Researcher: Which surface of the target does this binder cover? The target is the bacterial hydrolase TatD, and the binder is a 64-residue minibinder.

Target sequence: MIDFHCHVDLFPMPERVADEIERSGTYVLSVTNTPKAFPRTAQLAKGRKRIRTALGLHPQLVSERHGELGLFRRLLGETRYVGEIGIDGGDEHAQHLKLQKEVFDEILHACANIGGRVMSIHSRHASGEVIEALGKRRDAGVAILHWFSGPLTHADRAVDIGAWFSVGLPMLKSRRAAAFINRIPRDRILTETDAPFVSTPGDHYPTGAVTETLIALSRLWDCDETETCRQLQANLRRLGGNAESLKLGTA

Starting binder: MKYKKLTISQQLKFISYKNEITVEEFAKKNGIELDDVIHFFKEVYLKHTGGTEEEFEELLKQFM

Predicted complex (target, then binder):
């Protein structure tokens, strides 16, 4: 089981959630919204080998938190994973779009400068801007487009620059799901939950949420769940091999 | 009583700030009704812990 975009720190009792992740054998990328949150969120992963903590500065918070870029650079050497970062072009954030792009460019530059990172990337209403920046900065590492919602032509451009995708249940149940899933390489797909935001009554995190996502993906791939699981495990192993080649150290 | 659902952006902000400012300060700073923020927090607690409303009210004191 794989959940490559989870807000573990958003749960009311995050230590209990971290225990359930370990018991279930789920591999989780635990993303952070601010650099200040990274050290305490990383504590949740101590002694839990299936949880990786990503250093983030969420685009929706950039207008208030961009002053933490110095801290971001100081912490960047402590993890091979970056996220959540990116650009949000939604109406409520449009007045800050220029600043978001500048911050995203600075983050990509910092990642490239220390030899690259595995990045979980937000691109809501901004897929063109995100893909353009990634194309100019391919040495920033492995880009994983979280919950991609851009046009299919932007998906093609993302594929061309080597991007990966993390896909969740709302996207896999959408009307465009089949067109999107058949357009991107299966060997660059990971599953996600965006938990706790995307959950239903009676869903148990991680097992229920991740299993439902796997089933939806297997239907779109027109293969059984065992074959889908093998593909996702192979993808995670290849991503982990890439991540282990990345250097830890001060930015 | 009906509560307004927080947007995904508002939910993300609350979690990012809950260890830095009180729930009341968060609600005021962001123009969100305090009861709507508390309702969101309670909903998440009850859903993910199987706990009681009494246990949530005790937890909530740590954030007020």
């Amino acid at each position: 089981m794989i959940d490559f975009h989870c807000h573990v720190d958003l749960f009311p009792m995050p230590e209990r959630v971290a225990d359930e992740i370990e018991r279930s054998g789920t591999y989780v990328l635990s993303v952070t919204n601010t650099p200040k949150a990274f050290p305490r969120t990383a504590q949740l992963a101590k002694g839990r080998k299936r949880i990786r903590t990503a250093l983030g500065l969420h685009p929706q918070l950039v207008s208030e938190r961009h002053g933490e870029l110095g801290l971001f650079r100081r912490l960047l050497g402590e993890t091979r994973y970056v996220g959540e970062i990116g650009i949000d072009g939604g109406d409520e954030h449009a007045q800050h779009l220029k600043l978001q792009k500048e911050v995203f460019d600075e983050i990509l530059h910092a990642c490239a400068n220390i030899g690259g990172r595995v990045m979980s990337i937000h691109s809501r209403h901004a897929s063109g801007e995100v893909i353009e920046a990634l194309g100019k900065r391919r040495d920033a590492g492995v880009a994983i487009l979280h919950w991609f919602s851009g046009p299919l032509t932007h998906a093609d451009r993302a594929v061309d620059i080597g991007a990966w995708f993390s896909v969740g249940l709302p996207m896999l149940k959408s009307r465009r799901a089949a067109a999107f899933i058949n357009r991107i390489p299966r060997d660059r797909i990971l599953t996600e939950t965006d938990a706790p935001f995307v959950s239903t009554p009676g869903d148990h995190y991680p097992t229920g949420a991740v299993t439902e996502t796997l089933i939806a993906l297997s239907r779109l791939w027109d293969c059984d769940e065992t074959e889908t699981c093998r593909q996702l495990q192979a993808n995670l192993r290849r991503l982990g091999g890439n991540a282990e080649s990345l250097k830890l150290g001060t930015a | 009583m009906k509560y307004k659902k927080l947007t995904i952006s508002q939910q993300l902000k609350f979690i990012s700030y809950k260890n830095e400012i009180t729930v009341e300060e968060f609600a005021k700073k962001n123009g969100i009704e305090l009861d709507d923020v508390i309702h969101f927090f309670k909903e998440v607690y009850l859903k993910h812990t199987g706990g009681t409303e009494e246990e949530f009210e005790e937890l909530l004191k740590q954030f007020m």

Modeller: It covers a largely nonpolar patch, including TatD's Leu10, Pro12, Pro196 and Phe197, and a more polar stretch around Gln60, Glu64 and Arg65, mainly with its first and third helices. All structures and outcomes here come from computation, with no experimental measurement. Each candidate is compared with the parent, the best design up to that point.

Researcher: After E20W, does the binder hold TatD more or less avidly?

Modeller: Far less avidly, the prediction says. The binder's Glu20 sits in a loop and forms a salt bridge with target Arg65. Tryptophan is bulky and uncharged, so it cannot make that pairing, and no reliable bound arrangement emerges.

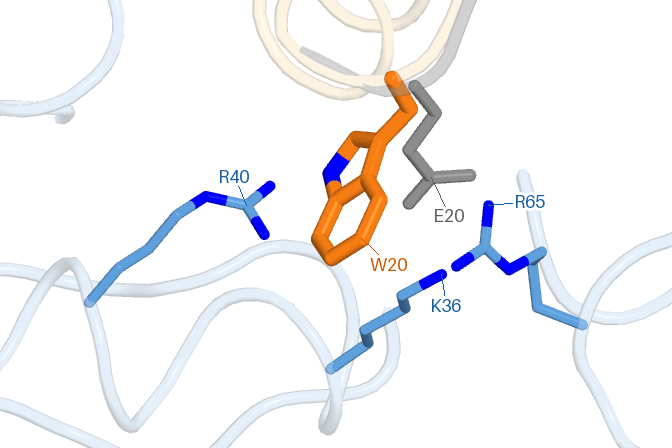
E20W overlaid on the parent's pose, with the old side chain gray, the new one orange, and target Lys36, Arg40 and Arg65 blue. Dashes in these pictures mark polar contacts in a single prediction; the text goes by what most predictions agree on, which may be fewer bonds.

Researcher: Is Y17E better, worse or a tie?

Modeller: Far worse, as modelled. Tyr17, on the binder's first helix, hydrogen-bonds to target Glu64 and rests against Arg65. The candidate cannot be placed with confidence, plausibly because glutamate removes the ring and brings a negative charge toward Glu64.

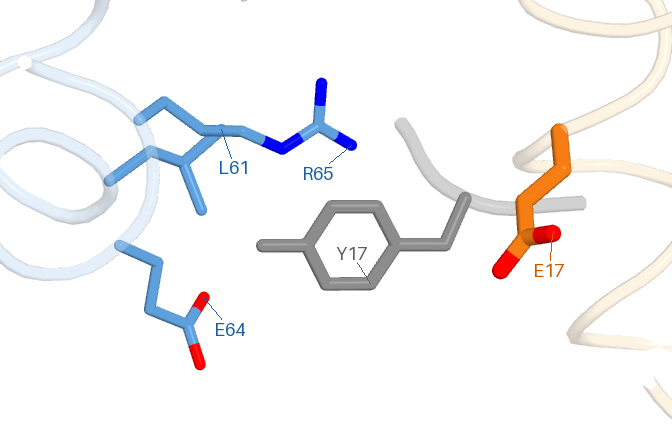
Y17E with target Leu61, Glu64 and Arg65.

Researcher: Should we expect N19D to improve the binder?

Modeller: No, expect no meaningful change. The binder's loop residue Asn19 only grazes target Arg40, as does the similarly shaped aspartate. The added charge yields no salt bridge.

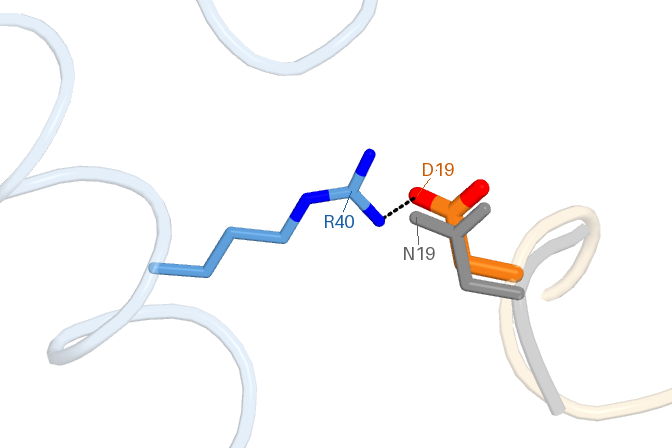
N19D beside target Arg40.

Researcher: Is I8R a gain or a loss for binding?

Modeller: A predicted gain, and this candidate becomes the parent. Ile8, on the binder's first helix, has no consistent target contact. Arginine lies near target Arg124, a like charge that would ordinarily repel it, so the contacts do not explain the improvement.

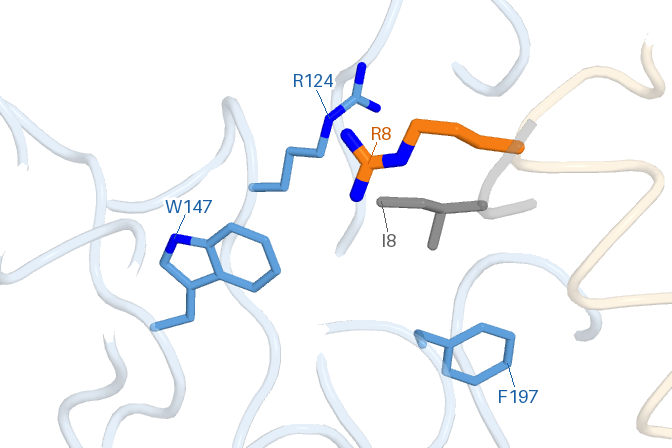
I8R with target Arg124, Trp147 and Phe197.

Researcher: Does binding rise after H48F?

Modeller: No, computed binding stays about flat, and histidine remains. His48, on the binder's third helix, lies against target Phe11 and Pro196 and hydrogen-bonds to the Pro196 backbone. Phenylalanine gives up that bond but also reaches target Ala195 and Tyr205, perhaps an even trade.

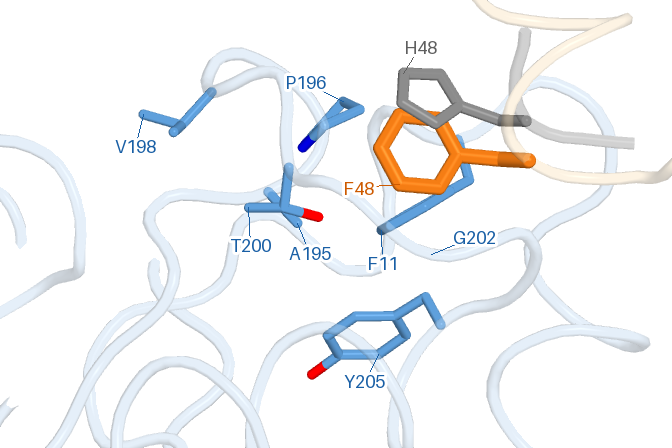
H48F among target residues including Phe11, Ala195, Pro196 and Tyr205.

Researcher: Does E20N make binding tighter or weaker?

Modeller: Much weaker, by prediction, with no dependable pose. Asparagine is polar but shorter than glutamate and neutral, which suggests that polarity alone cannot replace the salt bridge to target Arg65.

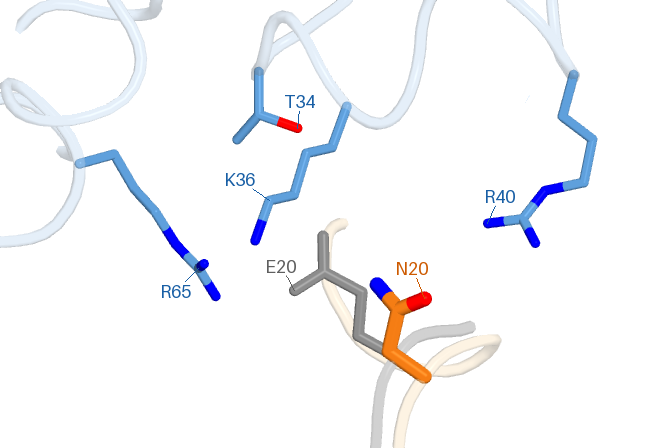
E20N with target Thr34, Lys36, Arg40 and Arg65.

Researcher: How would you tag N19Y: better, worse or tie?

Modeller: Worse, by a wide predicted margin. Asn19 only brushes target Asp9 and Arg40, yet with tyrosine the binder's placement becomes uncertain. Such faint contacts hardly explain it, though a large ring may not suit this loop.

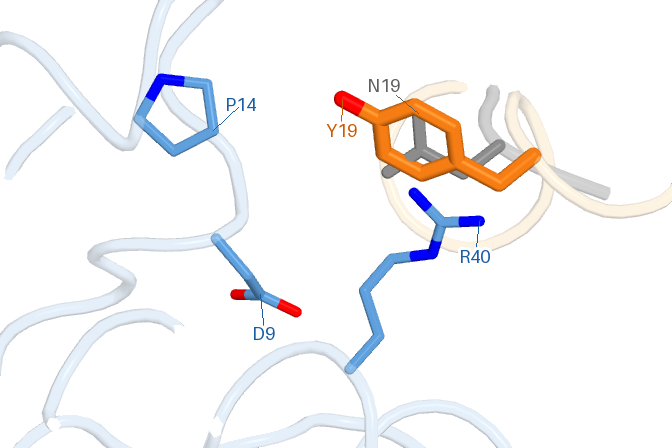
N19Y with target Asp9, Pro14 and Arg40.

Researcher: If we introduce Y17R, should the binder improve?

Modeller: No, expect a steep decline. Arginine could in principle pair with target Glu64, but it would also approach the positive Arg65, and no convincing pose results. Since both charges fare badly, the site probably prefers tyrosine's neutral ring and hydroxyl.

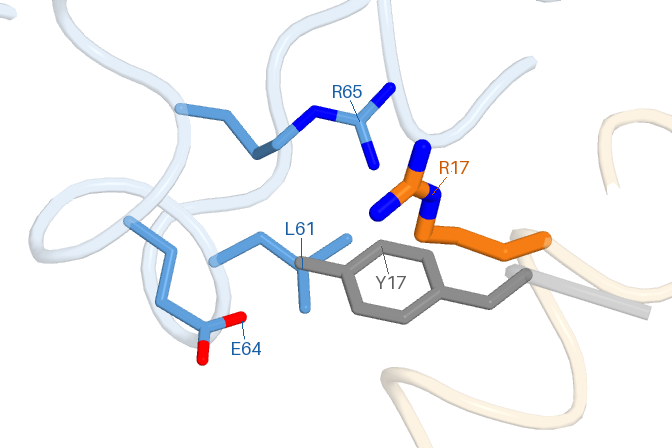
Y17R with target Leu61, Glu64 and Arg65.

Researcher: In your view, is V44H a gain or a loss?

Modeller: A gain in the predictions, so it joins I8R in the parent. Val44, on the binder's third helix, touches only target Pro12. Histidine keeps that contact, reaches Pro196 and hydrogen-bonds to the Leu10 backbone, which valine's side chain cannot do. That combination probably helps. Elsewhere, binder Tyr17 gains contact with target Leu61, and binder His48 and Thr49 with target Pro12, while binder Lys18 leaves target Leu10.

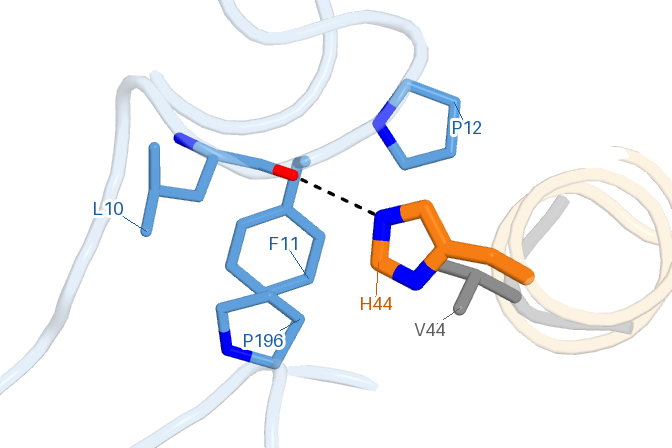
V44H with target Leu10, Phe11, Pro12 and Pro196.

Researcher: Does binding go up with E20V?

Modeller: No, predicted binding falls sharply. Valine offers target Arg65 neither glutamate's charge nor its reach, which is likely why the complex has no trustworthy pose.

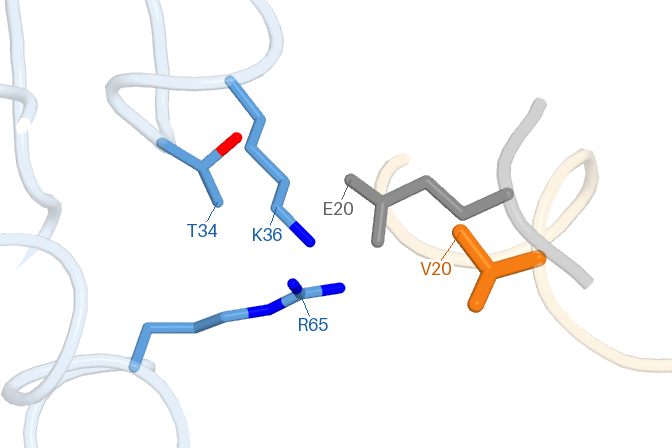
E20V with target Thr34, Lys36 and Arg65.

Researcher: After Y45V, is TatD bound more or less avidly?

Modeller: Apparently neither, as modelled binding looks unchanged. Tyr45, on the binder's third helix, leans on target Pro12, and valine does too, so that contact seems not to need a ring. The parent keeps tyrosine.

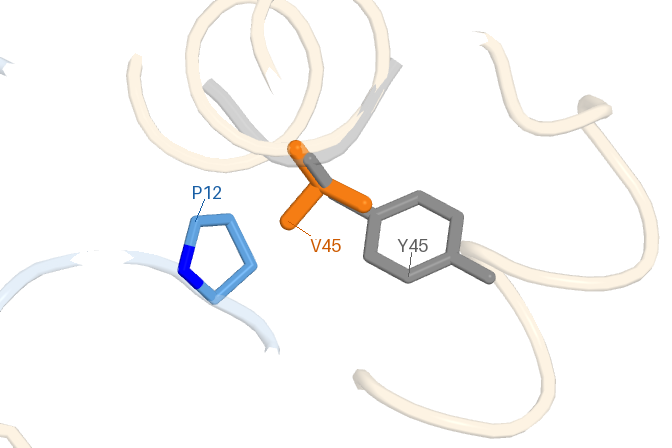
Y45V beside target Pro12.

Researcher: Better, worse or a tie for N19I?

Modeller: Far worse, as computed. Isoleucine settles against target Arg40, which asparagine only skims, and binder Tyr45 gains contact with target Met13, so the contacts do not account for the drop. Asparagine and aspartate tolerate backbone turns that isoleucine and tyrosine disfavor, and the loop may need such a turn.

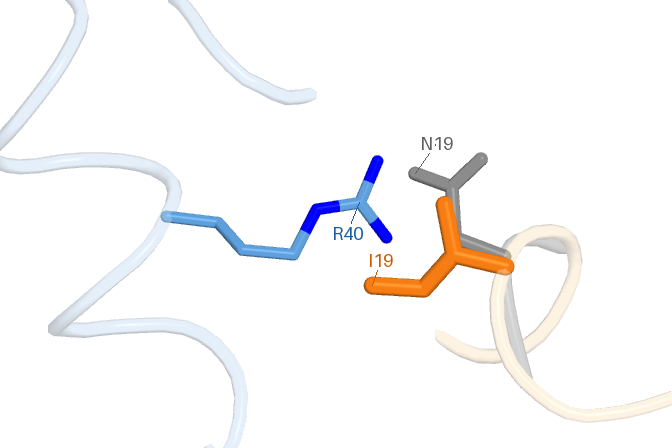
N19I beside target Arg40.

Researcher: Should we expect E20N to help now that the parent carries V44H?

Modeller: No, expect a large decline again. The replacement removes the charge that pairs with target Arg65, and the pose is once more unresolved. The binder's His44 apparently cannot compensate.

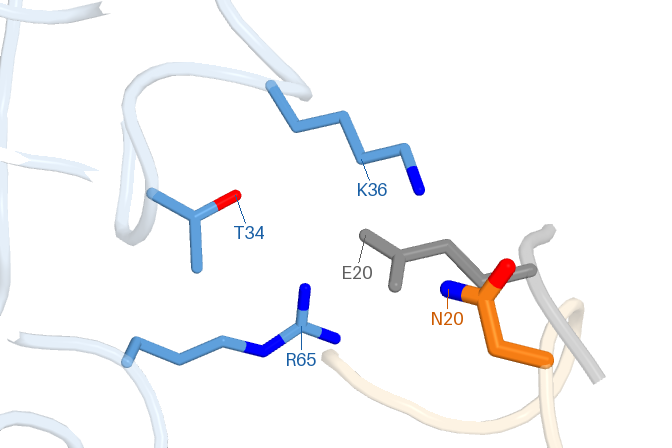
E20N with target Thr34, Lys36 and Arg65.

Researcher: Would you call Y45L a gain or a loss?

Modeller: A predicted loss. Leucine keeps tyrosine's contact with target Pro12 and adds Met13. Binder Ile15, Lys18 and His48 pick up target Phe197, Leu10 and Ser199, respectively, but His48 loses target Pro12 and binder Thr49 loses Met13. Since valine is tolerated, leucine's shape may be unsettling its neighbors.

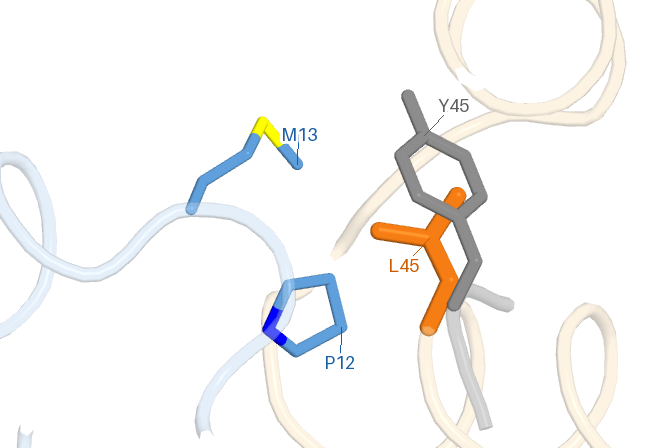
Y45L with target Pro12 and Met13.

Researcher: Does binding rise after I15L?

Modeller: Yes, predicted binding rises greatly, and the replacement is carried forward. Ile15, on the binder's first helix, touches target Leu10, whereas leucine spans both Leu10 and Phe197. The two are the same size, but leucine branches farther from the backbone, which seems to fit this nonpolar patch better. Along the helix, Arg8 gains contact with target Phe197, Ser9 recovers a hydrogen bond to target Gln60, and Leu12 meets target Asn33 again, although Tyr17 comes off target Arg65.

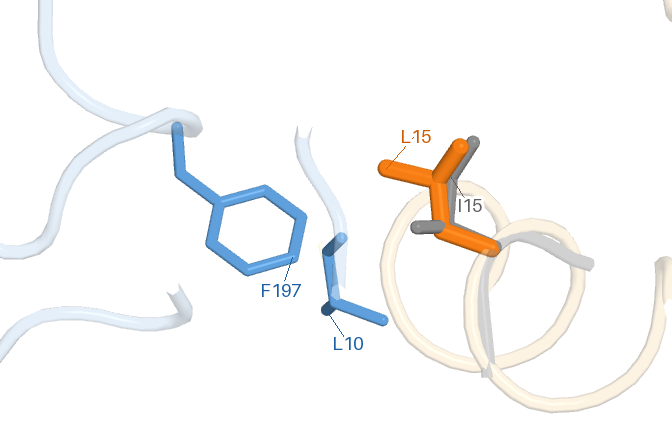
I15L with target Leu10 and Phe197.

Researcher: With Q11L, is the hold on TatD tighter or looser?

Modeller: Looser, by prediction. Gln11, on the binder's first helix, lies against target Phe197, while leucine, though more hydrophobic, scarcely reaches that ring. Binder His48 also loses its hydrogen bond to the backbone of target Pro196. These losses seem to outweigh binder Tyr17's renewed contact with target Arg65.

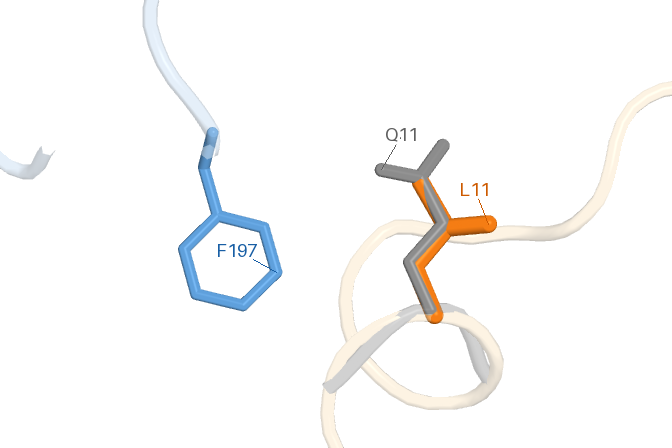
Q11L beside target Phe197.

Researcher: Which design comes out best overall?

Modeller: The one carrying I8R/I15L/V44H: MKYKKLTRSQQLKFLSYKNEITVEEFAKKNGIELDDVIHFFKEHYLKHTGGTEEEFEELLKQFM

It is predicted to bind far better than the start, with a confidently modelled interface. In this complex, binder Arg8 also forms a salt bridge with target Asp194, a pairing not evident when I8R first enters.

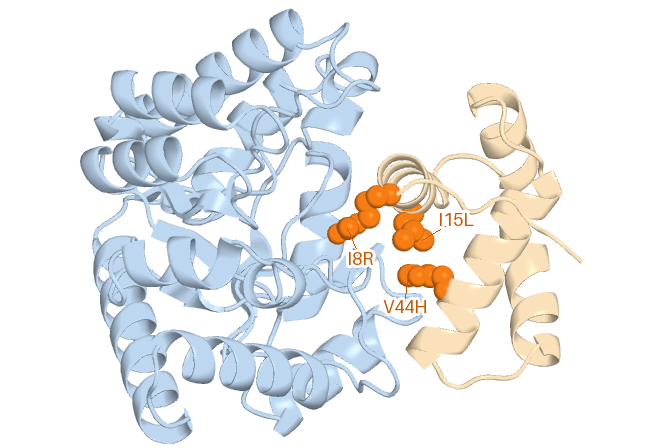
The whole final complex, with TatD pale blue, the binder pale orange and the side chains that differ from the start as orange spheres.

Researcher: So what does this target want from a binder?

Modeller: The predictions favor a first helix fitted closely to TatD's nonpolar residues: binder Leu15 against target Leu10 and Phe197, with binder Arg8, Gln11 and Leu12 also around that ring and the arginine's charge near target Asp194. On the third helix, they favor histidine at 44, which both packs against the target's prolines and bonds to its backbone. Binder position 48 accepts histidine or phenylalanine, and 45 accepts tyrosine or valine.

On the polar side, they favor binder Tyr17 bonding to target Glu64, binder Glu20 pairing with target Arg65, and a short asparagine or aspartate at 19. They disfavor neutral replacements at 20, either charge at 17, bulky hydrophobic side chains at 19, and leucine at 11 or 45.